Student: The target is a component of the acetyl-coenzyme A synthetase regulation pathway from Exiguobacterium.

Target sequence: MLIEQIMKTKCITIQPTNSIAHAAELMQRHEIRHIPVTNARHELVGLIGLKELQSASSVFHPDTLHVDQQNSVSSIMQQTPITAHPLDFIEDAAILFYEHRLSCLPIVRGRRLVGLMTETDLLRTFVQLTGALEPSSQIEVRVENTAGTLAKIANLLAKTNINILNVLVYPTPDPYVRIVAFRVQTMNPIRIIEKLRKEGFDVLGPDVSR

Starting binder: MRLEVEARGRRIFIAFDFEGYEREFEFELESEEEAEEYLRRIEAIKGYGDFRQMREVRKIIKALEEEQ

Modelled complex:
Amino acid sequence: MLIEQIMKTKCITIQPTNSIAHAAELMQRHEIRHIPVTNARHELVGLIGLKELQSASSVFHPDTLHVDQQNSVSSIMQQTPITAHPLDFIEDAAILFYEHRLSCLPIVRGRRLVGLMTETDLLRTFVQLTGALEPSSQIEVRVENTAGTLAKIANLLAKTNINILNVLVYPTPDPYVRIVAFRVQTMNPIRIIEKLRKEGFDVLGPDVSR
Amino acid sequence: MRLEVEARGRRIFIAFDFEGYEREFEFELESEEEAEEYLRRIEAIKGYGDFRQMREVRKIIKALEEEQ
């Protein structure tokens, strides 16, 4: 999945000469926490977020706050924000968010701003990819040979005419044992679990006992 | 994935369809030799699996965009 498939393409932006007060107004009005700073050619020159605004607000600032807020956003913005390309994979974006503790990722072609991605956008995509919001059940199977077991389980599930929404393989404390989690498009997995157990698979859940 | 590339003089045209997302790019380079070099690099990428093709063609597109 490419970044451009999920990024916001209609971004609120400001120019580096715009005032800090204007940036704060836009954040409040549009309920956003980050604004890319672009020049007249729509090239990314910085990024301003709530952290920059809060740092610019002096604790000694009753009447002087207006003077600080009249300064340009270029004086407080992130000058070289971390960016990504619209053709990058979302996994690459996730690594950038994790490694650099980002809350916002501007998306550029060359220097031109073409989109924006937030942590919330990435989390929403993850939730969608798992199928967790769909009517479904998760079936967990303990396995020692994931490659052969995956093939057998997939063949069994194909016979049920039930869609697989997601497959994940989890490590366990035992390096020779993994858990294969299938999310299947049914609210009643009982027959699938029974078929898996009949074939000798170690189904950990959901519990369909007695 | 479909990946297509063509050089016409100093111009290079790149098109792909990745997971149903179709994109087309056109760049003008300083010379015909440079366009032919990028053509050869992209033709070599066609031998890879889809994800590697996408990753490699992105590197080339990004480099071409930075030269503009």

Tutor: Every structure and binding outcome here is a prediction from a modeled interface, not a measurement.

Student: What should I expect from R58H in the binder?

Tutor: Probably weaker engagement. From the binder's second helix, R58 packs against target L87 and D88 and forms a salt bridge with D88. With histidine, no reliable pose emerges, perhaps because it is shorter and mostly uncharged. We keep the starting design.

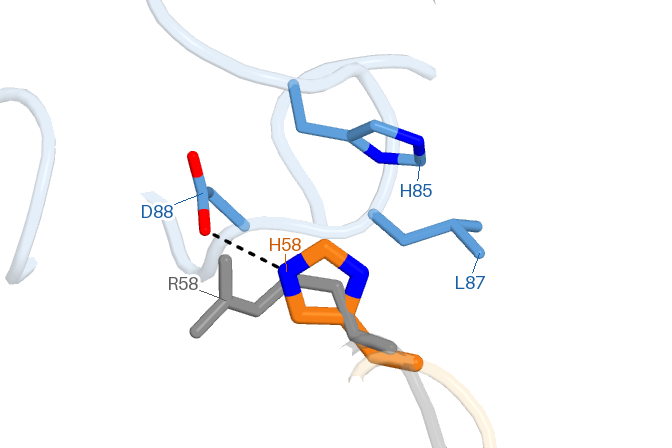
R58H beside target H85, L87 and D88, with the old side chain gray, the new one orange and target residues blue. Only one of the repeated predictions is pictured each time, with dashes for its possible hydrogen bonds; the text goes by what most predictions agree on, which may be fewer bonds.

Student: Does E65D, further along that helix, improve binding?

Tutor: No, it's predicted to be roughly neutral. Like glutamate, aspartate hydrogen-bonds to target H85 and forms a salt bridge with R109, so the shorter acid seems sufficient. E65 stays for now.

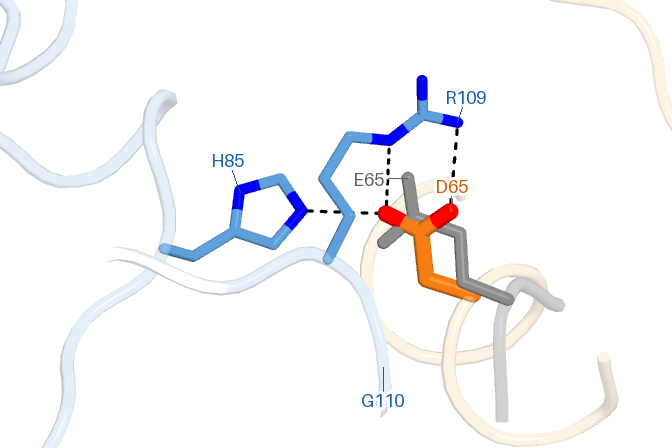
E65D with target H85, R109 and G110.

Student: Is the binder improved by Y21H?

Tutor: It appears so in the model. On the third strand, tyrosine lies against target Q5 and hydrogen-bonds to it. Histidine touches both E4 and Q5 and moves the hydrogen bond to E4, whose acid group may suit the smaller polar ring. This becomes the best design so far.

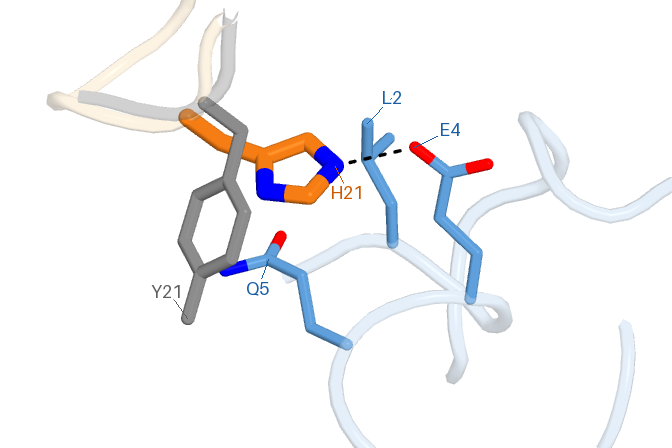
Y21H near target L2, E4 and Q5.

Student: What happens to binding with E19Q and F51I together?

Tutor: It likely goes up, and both carry forward. Loop residue E19 only grazes target M1, and glutamine makes no lasting contact. On the second helix, isoleucine rests against target F89 as phenylalanine did, so an aromatic ring seems unnecessary. These contacts don't explain the gain or reveal which change supplies it.

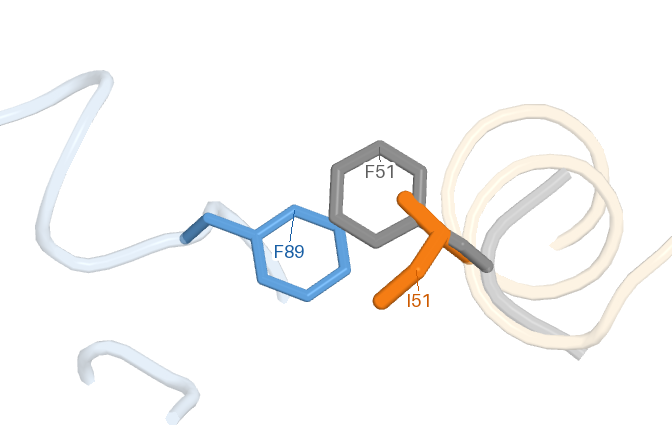
F51I against target F89.

Student: Does E65Y enhance affinity over the best design so far?

Tutor: No, predicted affinity is greatly diminished, with no dependable pose. Tyrosine removes the charge that pairs with target R109 and may be too bulky beside H85. We discard it.

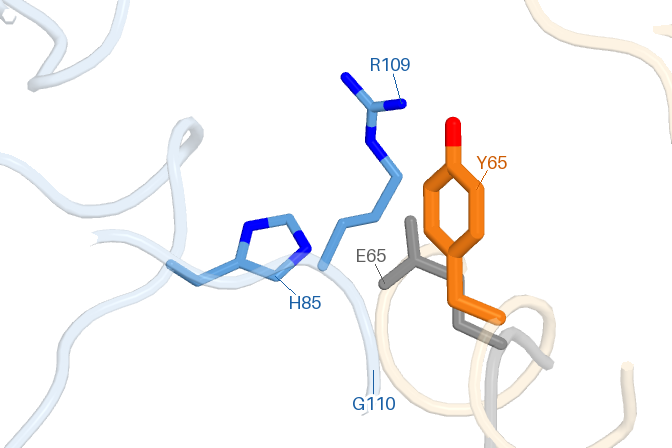
E65Y with target H85, R109 and G110.

Student: What would E65D do in the current background?

Tutor: Probably leave engagement unchanged. Aspartate again holds target H85 and R109. Elsewhere, binder R58 replaces R55 in pairing with target D92, and binder K62 gains a salt bridge to D88, while binder I51 loses F89. These shifts may cancel out, and we don't adopt the change.

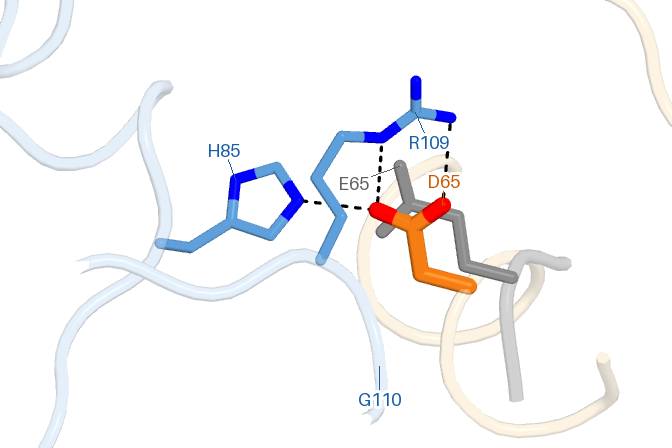
E65D beside target H85, R109 and G110.

Student: Do F27W, Q53M and E66D improve binding?

Tutor: No, the prediction is roughly neutral. None of the original residues, on the third strand and second helix, holds a steady target contact. W27 just brushes target R109, D66 grazes G110, and M53 stays uninvolved. They seem too peripheral to matter much, and none is kept.

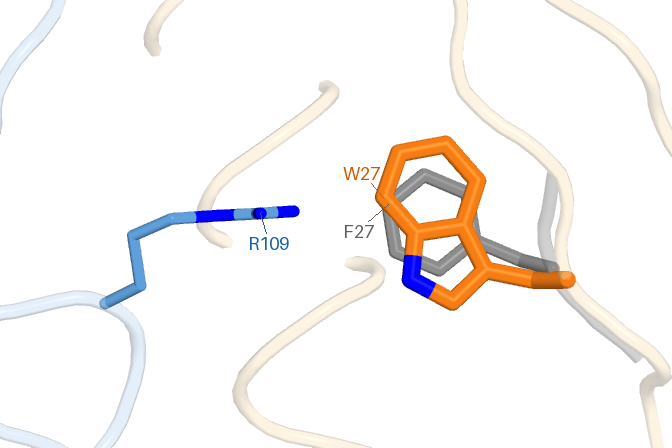
F27W near target R109.

Student: Is the binder improved by F25W, I51M and M54L?

Tutor: It appears not; predicted binding worsens sharply, and no convincing pose remains. Third-strand F25 lies against target L87 and R109, I51 against F89, and second-helix M54 against L2, L87 and F89. The replacements remain hydrophobic, so shape may be the problem, though I can't single one out. We drop all three.

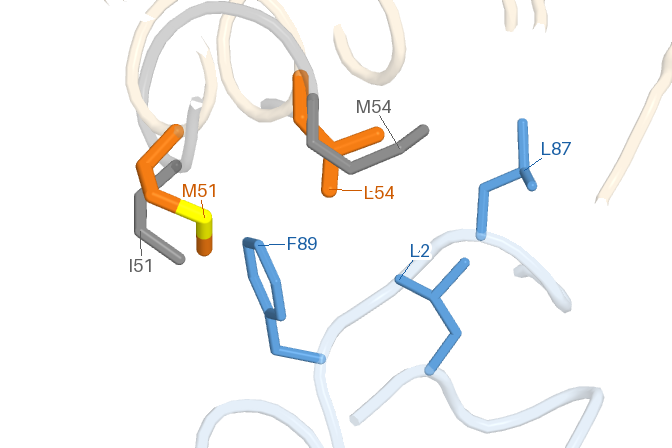
M54L and I51M by target L2, L87 and F89.

Student: What happens with F18Y and I51E?

Tutor: Binding likely goes down, so neither stays. On the second strand, F18 touches target L2 and F89, whereas tyrosine keeps only F89. E51 still meets F89, but brings a charge to a greasy surface. Either added polar group could be responsible.

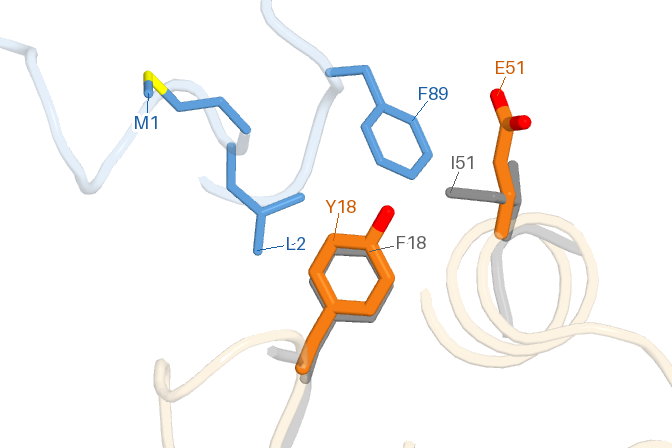
F18Y and I51E near target M1, L2 and F89.

Student: Do H21Q and E65P enhance affinity?

Tutor: No, computed affinity is much diminished, and the binder finds no trustworthy pose. The pair replaces both the histidine bonded to target E4 and the acid holding H85 and R109. Proline may also distort the helix, so we can't judge glutamine separately. Both are rejected.

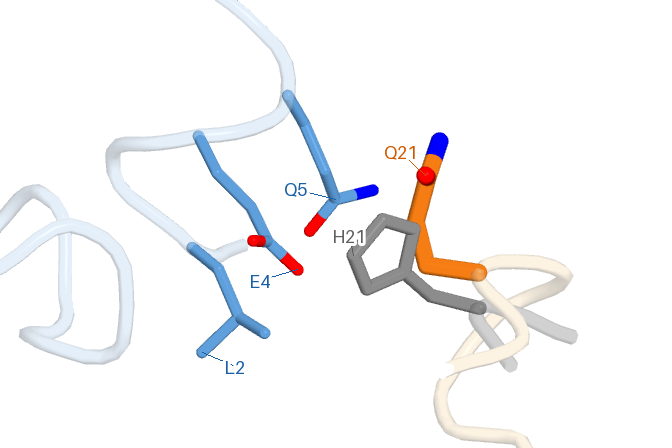
H21Q with target L2, E4 and Q5.

Student: What consequence do you predict for R23L?

Tutor: Probably weaker engagement. Third-strand R23 forms a salt bridge with target E4, although it sits near the like charge of R109. Leucine removes that repulsion and still touches E4, but loses the bridge, and binder H21 stops packing against E4. The attraction apparently outweighs the repulsion, so R23 stays.

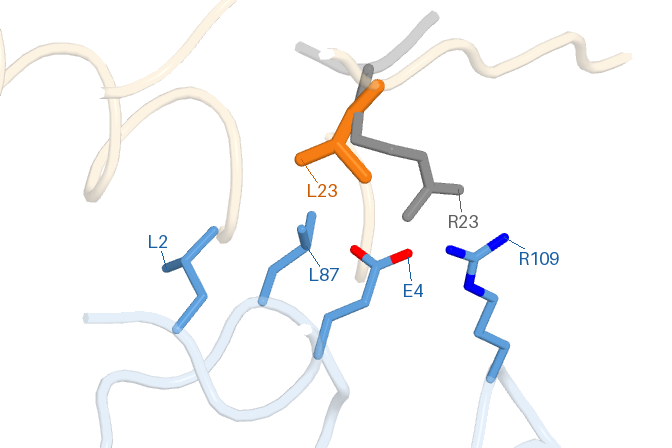
R23L among target L2, E4, L87 and R109.

Student: Do R41Q, I61V and E65D improve binding?

Tutor: Yes, by prediction, and all three join the best design so far. Position 41, on the first helix, has no steady contact either way. On the second helix, the smaller V61 still meets target L87, and D65 preserves the bonds to H85 and R109. E65D alone was neutral earlier, which hints at the other changes or the combination, but the contacts don't explain the gain.

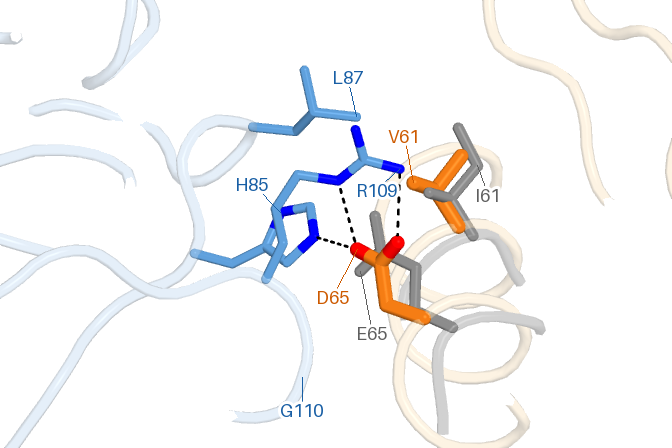
E65D and I61V with target H85, L87, R109 and G110.

Student: Is the binder improved by F16D, R23Q and F25Y?

Tutor: It appears not; modeled binding is far worse, without a credible pose. Second-strand F16 and F25 both cover target L87, where an acid and an extra hydroxyl may be unwelcome. Glutamine also cannot reproduce R23's salt bridge to E4. Any of these could contribute, and none is retained.

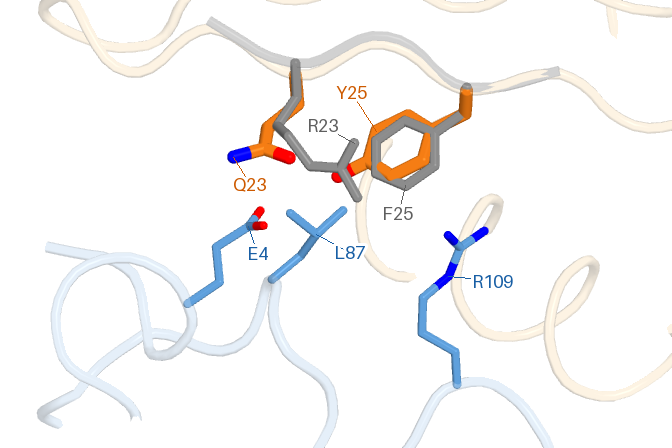
R23Q and F25Y, laid onto the earlier design's pose, with target E4, L87 and R109.

Student: What happens with E30A, G49P and R55K?

Tutor: Binding likely goes down a long way, so we discard them. Second-helix R55 lies against target F89 and pairs with D92. Lysine barely reaches F89 and loses that bridge, although binder R58 picks up both partners. Loop positions 30 and 49 make no steady contact before or after, but replacing flexible glycine with proline could strain the backbone, so lysine may not be the cause.

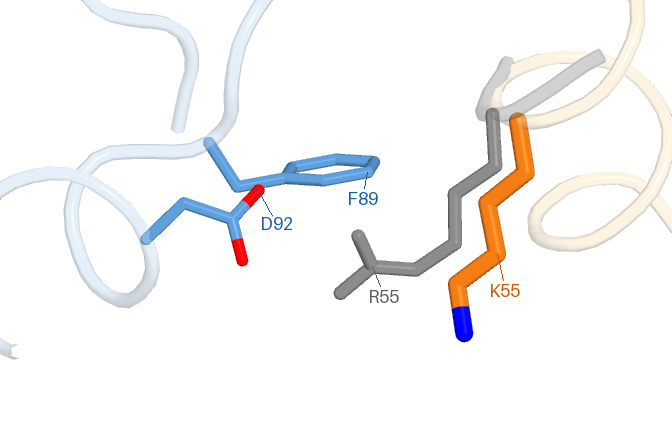
R55K near target F89 and D92.

Student: Does E67L enhance affinity?

Tutor: No, expected affinity is diminished, and E67 stays. Neither residue at this end of the second helix engages the target steadily. Binder I51 loses target F89 and binder R55 loses D92, but both losses also accompanied a neutral result with E65D, so the cause is unclear.

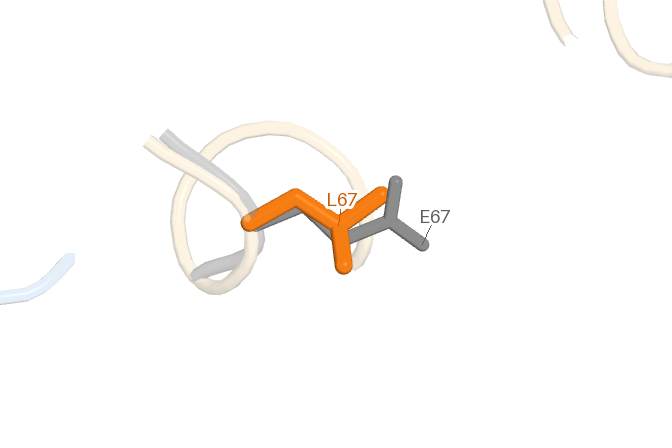
E67L, with no target residue close enough to be drawn.

Student: What do you predict for K59D?

Tutor: Probably much weaker engagement, with no reliable pose, so it isn't kept. K59, on the second helix, has no steady target contact to lose. The charge reversal might repel the target's acidic D88 and D92 or unsettle the helix, but that is conjecture.

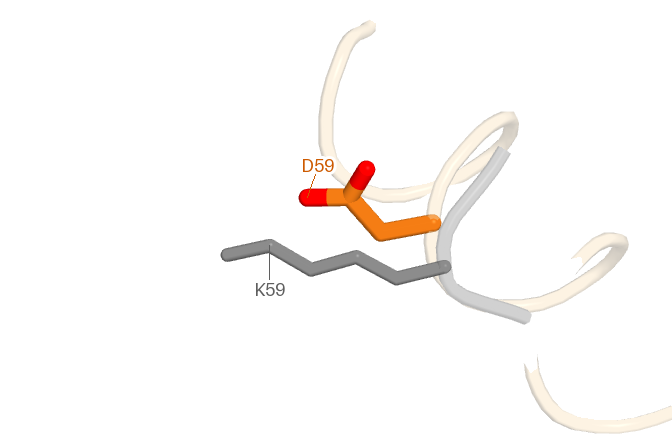
K59D, with no target residue near enough to show.

Student: Which design is best overall?

Tutor: The one carrying E19Q, Y21H, R41Q, F51I, I61V and E65D. It is predicted to bind far better than the start, with a confidently modeled interface.

Final sequence: MRLEVEARGRRIFIAFDFQGHEREFEFELESEEEAEEYLRQIEAIKGYGDIRQMREVRKIVKALDEEQ

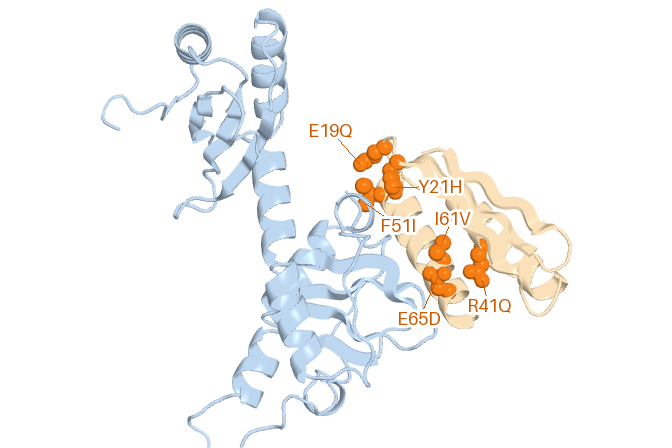
The final complex, with the target pale blue, the binder pale orange and side chains that differ from the start as orange spheres.

Student: So what does this target want from a binder?

Tutor: The predictions favor hydrophobic cover for its loop residues L2, L87 and F89, supplied by binder F16, F18, F25, I51, M54 and V61. Around that patch they favor matched polar partners: binder H21 and R23 for target E4, R55 for D92, R58 for D88, and either acid at 65 for H85 and R109, with binder K62 also resting on H85.

They disfavor replacing the arginines at 23 and 58, putting tyrosine at 65 or reversing the charge at 59, and even E67L, away from the contacts, carries a predicted cost. With less certainty, because these changes came in groups, they argue against adding polar groups to the hydrophobic patch, reshaping several of its side chains at once, or introducing proline at 49 or 65.